The target is a DUF3077 domain-containing protein from Pseudomonas.

Target sequence: MPDYRPLPSFTPAGKPVLYVDASQNALELYESAQERLDAARQLALVLFCGDQQLDDSRVFAAFHLLLSDAAGLYEAAFAQYGQRVLPAG

Starting minibinder sequence: NHLSKKERKGKKQEENARKLEIAYETLEKFSKRDSLMKVMKDPNDEEAIKKAAKFIETVKALAFLAQ

Folding the sequences together gives this model.
Amino acid sequence: MPDYRPLPSFTPAGKPVLYVDASQNALELYESAQERLDAARQLALVLFCGDQQLDDSRVFAAFHLLLSDAAGLYEAAFAQYGQRVLPAG
Amino acid sequence: NHLSKKERKGKKQEENARKLEIAYETLEKFSKRDSLMKVMKDPNDEEAIKKAAKFIETVKALAFLAQ
């Protein structure tokens, strides 16, 4: 049975448009999150080392999206483990 | 006091460059850690799970900084 969870979104208010199936293989979800994190790291490196126009906050839009999606994918990957181990009492 | 357009642009650029430096250094630390895989190998390791949760919160904080 699929377990569709909305990705954390910085998009304008309204319905989420991206969902992750948290019932999928946790290692694949984890690796997908790692790809976004690594892409964000490489983007930060390119922007940090480059002669970019950094006075426009939109330069961070891709960075924000990658990190937000990575966080959601990490949460989906770990959902099966965290719920089993971290009950409130 | 009026700051010229050039002065405001320079200050914003410096601020954003500092944010990128912090983000890059933080992400570089994460790329050198393999503790997140410990959760996959030992799903009952509560310490590893807590570290993974803190890691996720840090990723969210970086995403917020990038707004």

All the structures and effects described here are computed predictions, and none has been checked by experiment.

The first candidate, E21K, is predicted to bind about as tightly as the starting sequence, which remains our working design until something improves on it. In the binder's first helix, Glu21 only grazes target Phe48, while lysine rests against it. That gain may be offset by binder Ala66 losing touch with target Phe63 and His64.

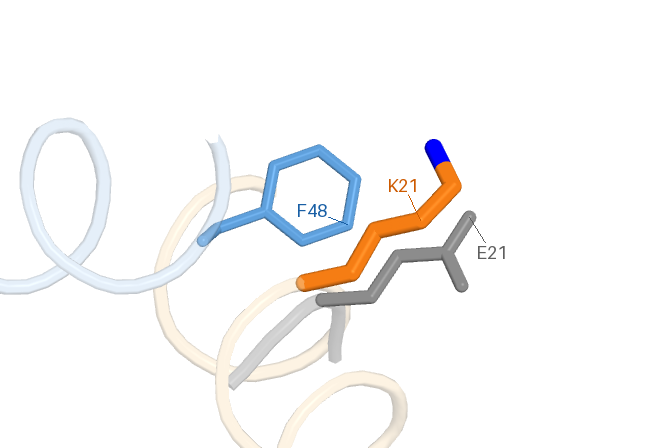
E21K beside target Phe48, with the old side chain in gray, the new one in orange and the target in blue. These views use one predicted model apiece and draw its polar contacts as dashes; the text follows the consensus of the predictions, so the two can differ.

I56Q, in the third helix, is expected to reduce affinity sharply. Isoleucine lies against target Tyr74, Glu75 and Phe78. Glutamine keeps Glu75 and hydrogen-bonds to the backbone of target Ala71, but leaves both aromatic rings, and the first helix loses contacts with target Leu54 and Asp55. A hydrogen bond seems poor compensation for that hydrophobic packing.

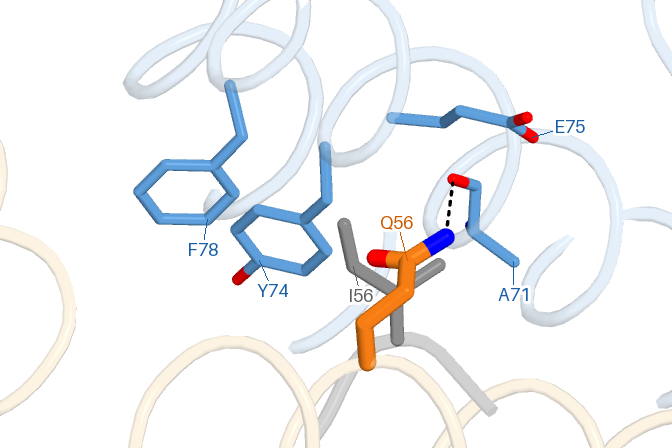
I56Q with target Ala71, Tyr74, Glu75 and Phe78.

With K60N, the binder is predicted to bind more weakly. Its Lys60 lies over target Ala71 and forms a salt bridge with target Glu75. The shorter asparagine scarcely reaches either, so it probably gives up both interactions for nothing in return.

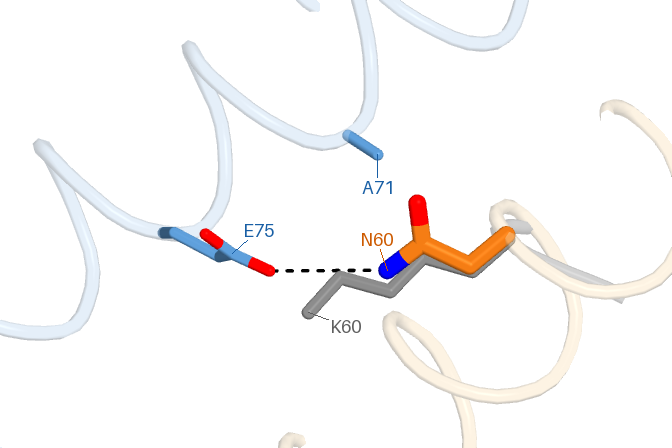
K60N with target Ala71 and Glu75.

Next, Q13R leaves predicted affinity about the same. Binder Gln13 touches Leu54 in a target loop, and arginine extends that contact to the neighboring Asp55. Despite the opposite charges, no salt bridge appears, and we keep glutamine.

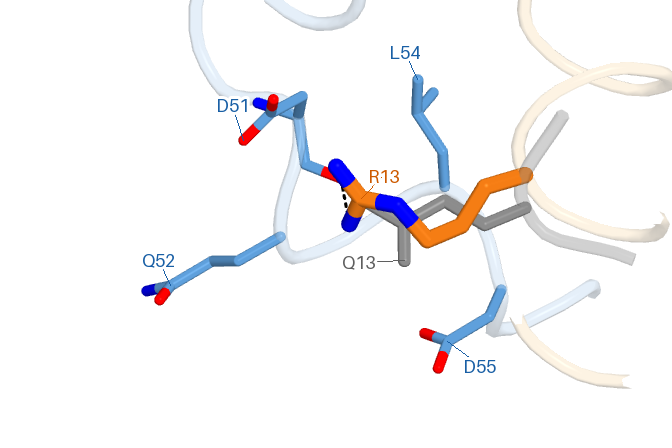
Q13R near target Leu54 and Asp55.

Y24L is expected to reduce affinity. From the first helix, tyrosine covers target Ala44 and Leu45, whereas leucine meets target Ala40, Arg41 and Leu67. The binder shifts, and although its Arg18 and Glu21 find new contacts, its Lys12 and Asn16 let go of target Asp55 and Leu54. The large ring may help hold this helix in register.

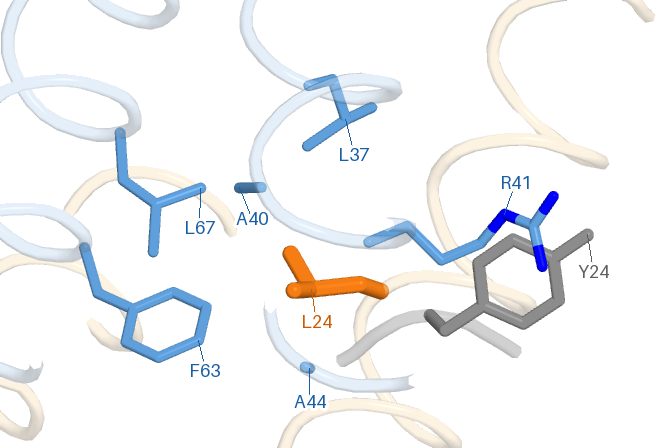
Y24L, with the old binder overlaid on the new pose, near target Ala40, Arg41, Ala44 and Leu67.

Back at position 21, E21N makes no appreciable difference to predicted binding. Asparagine settles against target Phe48, as lysine does, while binder Lys12 loses its packing with target Asp55. Charge at position 21 seems to matter little.

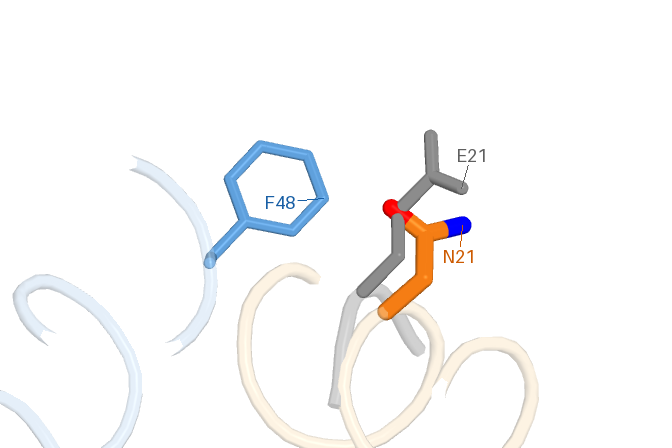
E21N beside target Phe48.

For E28N, expected affinity holds steady. Binder Glu28 forms a salt bridge with target Arg41, which asparagine hardly reaches. Some packing is lost elsewhere, but a bridge appears between binder Glu46 and target Arg84. Either that compensates, or the original pair contributes little.

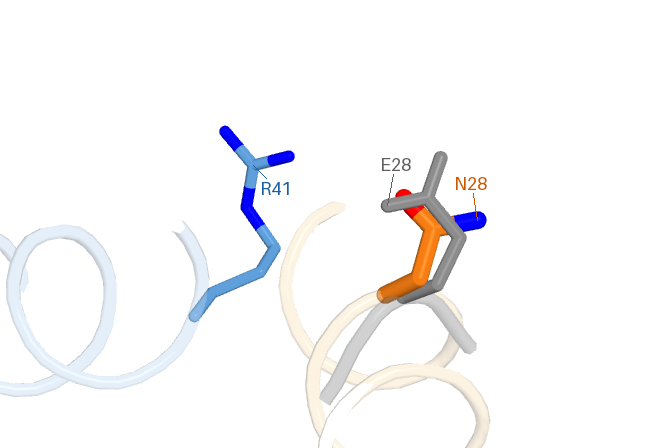
E28N beside target Arg41.

The double replacement L27I+S31G is predicted to bind much like the working design. Isoleucine retains leucine's contacts with target Leu37 and Arg41 but not Ala40, and glycine gives up serine's contact with Arg41. New hydrogen bonds elsewhere, to target Tyr30 and His64, may balance these losses along the first helix.

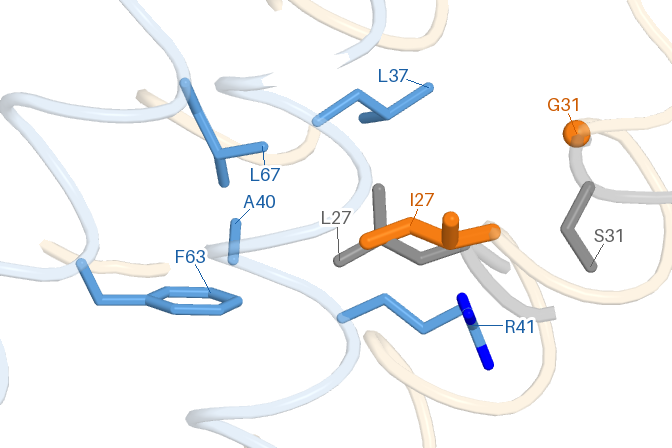
L27I+S31G with target Leu37, Ala40 and Arg41.

I49F+F55D, both in the third helix, has little net effect on expected affinity. Binder Ile49 only brushes the target, whereas phenylalanine there meets target Phe78 and Tyr81. Meanwhile, aspartate at 55 abandons the old ring's contacts with target Leu37 and Tyr74. A gain may cancel a loss, but neither replacement is tried alone.

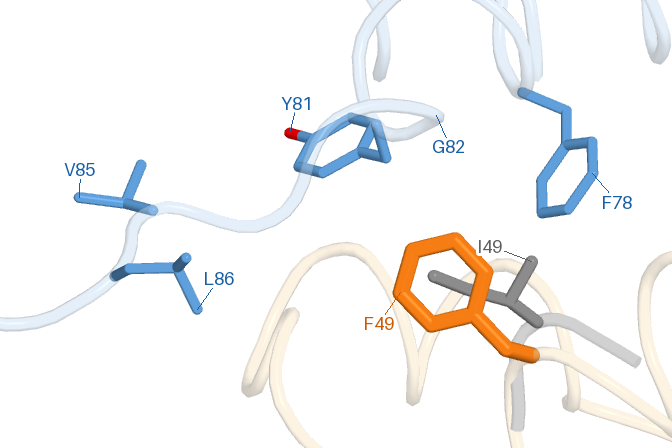
I49F near target Phe78 and Tyr81.

K60F+F64K is predicted to bind more tightly, and it becomes the working design. At binder position 60, phenylalanine gives up the salt bridge to target Glu75, keeps Ala71, and reaches target Pro8, Phe10, Leu86 and Pro87. Binder Lys64 also touches Phe10, where the old Phe64 had no stable partner.

Elsewhere, the third helix gains contacts with target Phe78, Gln83 and Val85, and the salt bridge to target Arg41 disappears. Covering more nonpolar surface plausibly outweighs the lost charge pairs, though the credit belongs to the two replacements together.

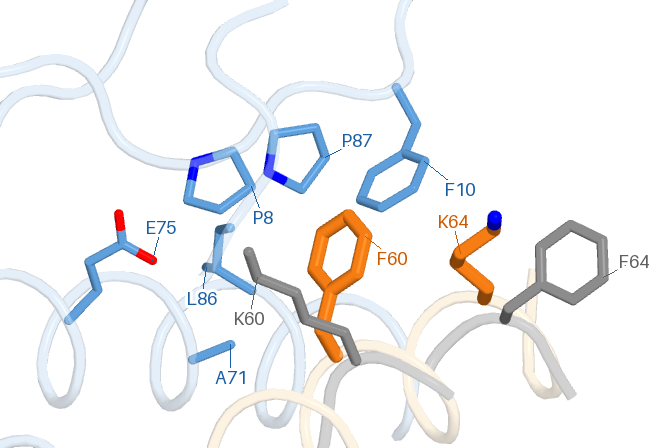
K60F+F64K with target Pro8, Phe10, Ala71, Glu75, Leu86 and Pro87.

A23L is expected to enhance affinity, and we carry it forward. In the first helix, alanine makes no lasting contact with the target. Leucine reaches the target's Phe60 and Phe63, probably filling a hydrophobic space beside their rings. Binder Gln13 also gains a hydrogen bond to target Asp55, and binder Ile49 meets target Phe78.

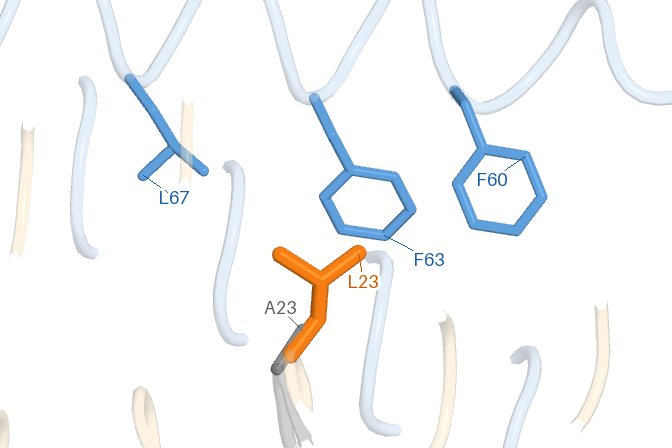
A23L with target Phe60, Phe63 and Leu67.

In the second helix, L36K leaves predicted binding essentially unchanged. Leucine sits among target Tyr30, Tyr74 and Phe78, while lysine turns to target Leu27. Binder Met40 picks up Phe78, which may explain why leaving the aromatic cluster costs so little.

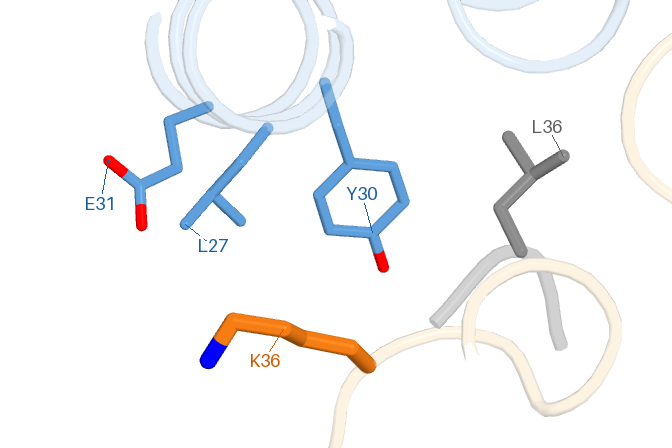
L36K, with the old binder overlaid on the new pose, near target Leu27, Tyr30 and Glu31.

The M40L candidate is expected to match the working design in affinity. Leucine preserves methionine's contacts with target Leu27, Tyr30 and Tyr81 and adds Ala26 and Phe78, but other binder residues lose contacts with this aromatic patch. The packing seems merely redistributed, and methionine stays.

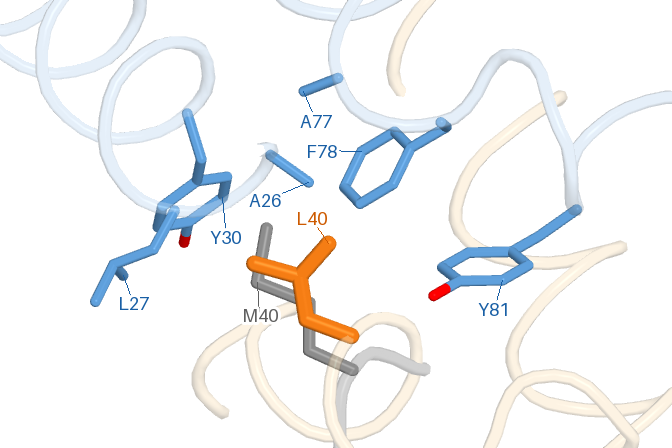
M40L with target Ala26, Leu27, Tyr30, Phe78 and Tyr81.

V59W brings no clear change in predicted affinity. From the third helix, both side chains touch target Leu37 and Ala71, and tryptophan exchanges target Leu67 for Tyr74. The site apparently accommodates the extra bulk without rewarding it.

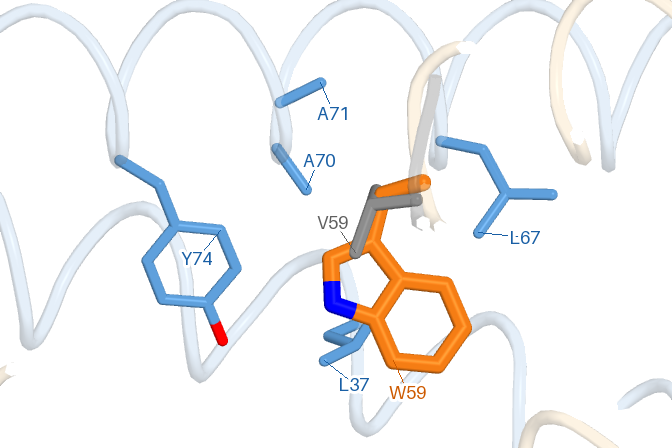
V59W with target Leu37, Leu67, Ala71 and Tyr74.

L20D is predicted to bind far more weakly. Binder Leu20 projects from the first helix into a nonpolar patch of target Ala44, Leu47, Phe48 and Phe63. With aspartate, the binder cannot be placed reliably, so we have no new contacts to read. The likely cause is the cost of burying a charge among hydrophobic side chains.

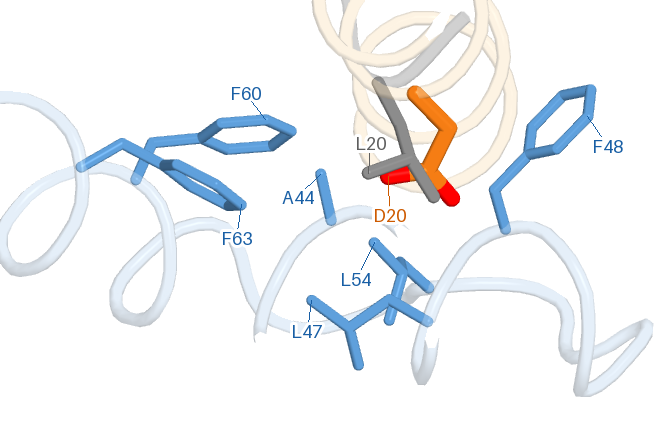
L20D, overlaid on the earlier design's pose, with target Ala44, Leu47, Phe48 and Phe63.

With L36P, expected affinity stays about level. Proline keeps target Tyr30 and Phe78 but loses Tyr74. It often disrupts helices, but this position lies near the start of the binder's second helix, where proline may be easier to accept.

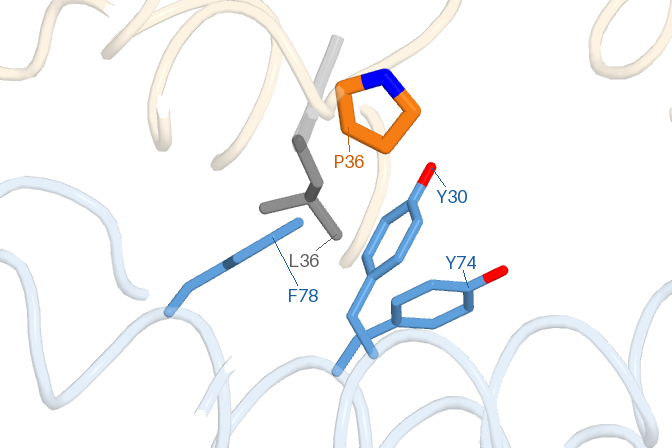
L36P with target Tyr30, Tyr74 and Phe78.

V39I+F55Y is expected to reduce affinity. Isoleucine loses valine's contact with target Tyr81, and tyrosine keeps target Tyr74 but loses Leu37. A hydrogen bond from binder Asp34 to target Tyr30 also goes. Each of these losses occurs in other candidates without a net penalty, so the contacts don't fully explain the result, and we can't single out either replacement.

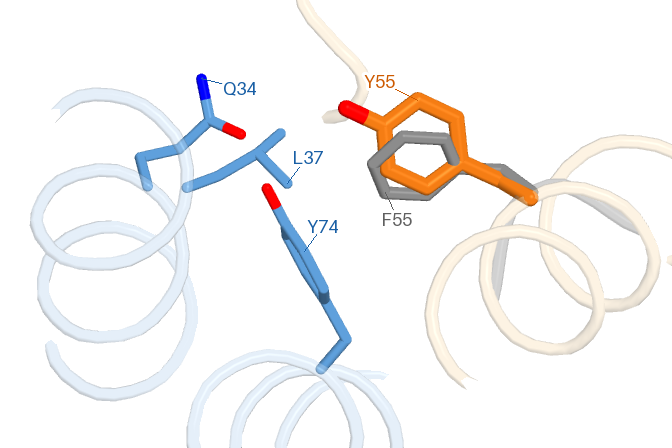
F55Y with target Gln34, Leu37 and Tyr74.

For L20I+A66M, predicted binding is about the same. Isoleucine stays on target Leu47, Phe48 and Phe63, trading Ala44 for the target's Phe60. Methionine touches the same target residues as alanine: Phe60, Phe63 and His64. Set beside L20D, this suggests that position 20 needs hydrophobic character more than one exact shape.

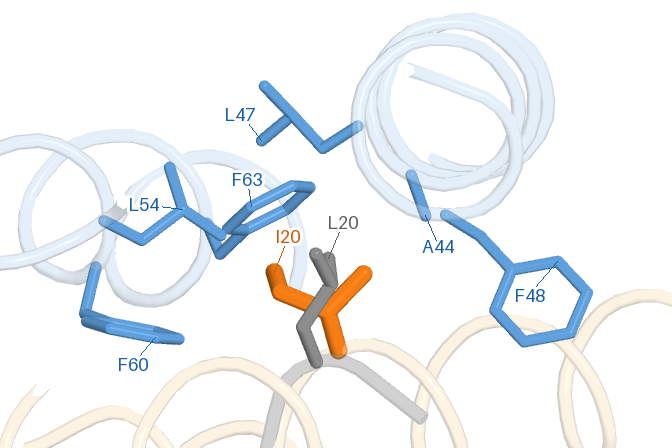
L20I with target Ala44, Leu47, Phe48, Phe60 and Phe63.

R33D is predicted to bind more tightly and joins the working design. In the loop after the binder's first helix, arginine has no stable target contact, and aspartate only skims target Tyr30. Elsewhere, binder Gln13, Leu27 and Leu62 gain packing with target Leu54, Phe63 and Leu67, respectively, while hydrogen bonds to target Asp55 and Tyr30 and a contact with Leu37 disappear. Direct contacts don't explain the gain, which may come from a change in how the loop seats the helices.

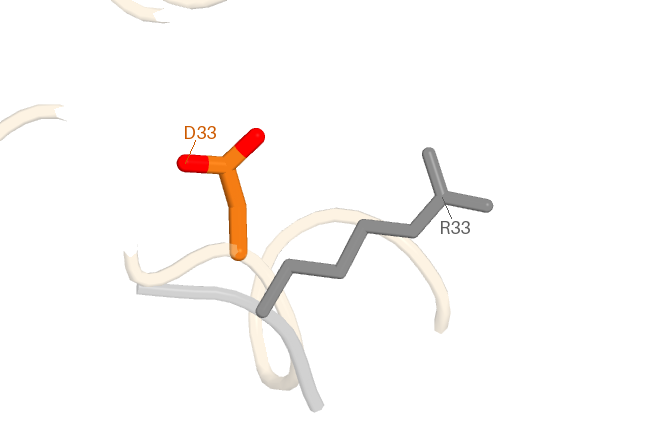
R33D, with no target residue near enough to be drawn.

The best design overall therefore carries A23L+R33D+K60F+F64K. It is predicted to bind far more tightly than the start, with a confidently modelled interface.

Final sequence: NHLSKKERKGKKQEENARKLEILYETLEKFSKDDSLMKVMKDPNDEEAIKKAAKFIETVFALAKLAQ

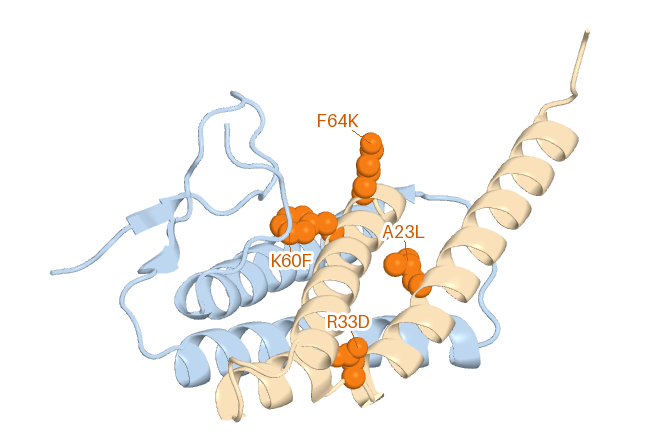
The final complex, with the target in pale blue, the binder in pale orange and side chains that differ from the start as orange spheres.

So what does this target want? The predictions favor broad hydrophobic coverage of its helices. On the binder's first helix, that means an aliphatic side chain at 20, leucine at 23 against target Phe60 and Phe63, and tyrosine at 24 over target Ala44 and Leu45. On the third, they favor isoleucine at 56 against target Tyr74 and Phe78, and phenylalanine at 60, paired with lysine at 64, reaching toward target Pro8 and Leu86. Aspartate is preferred to arginine in the loop at 33, probably for indirect reasons.

Binder positions 13, 21, 28, 36, 40 and 59 tolerate the replacements tried, and extra contacts there bring no clear benefit. The changes to avoid, by these predictions, are a charge at 20 or a polar side chain at 56 above all, followed by a smaller residue at 24, a short polar one at 60, and the combination V39I+F55Y.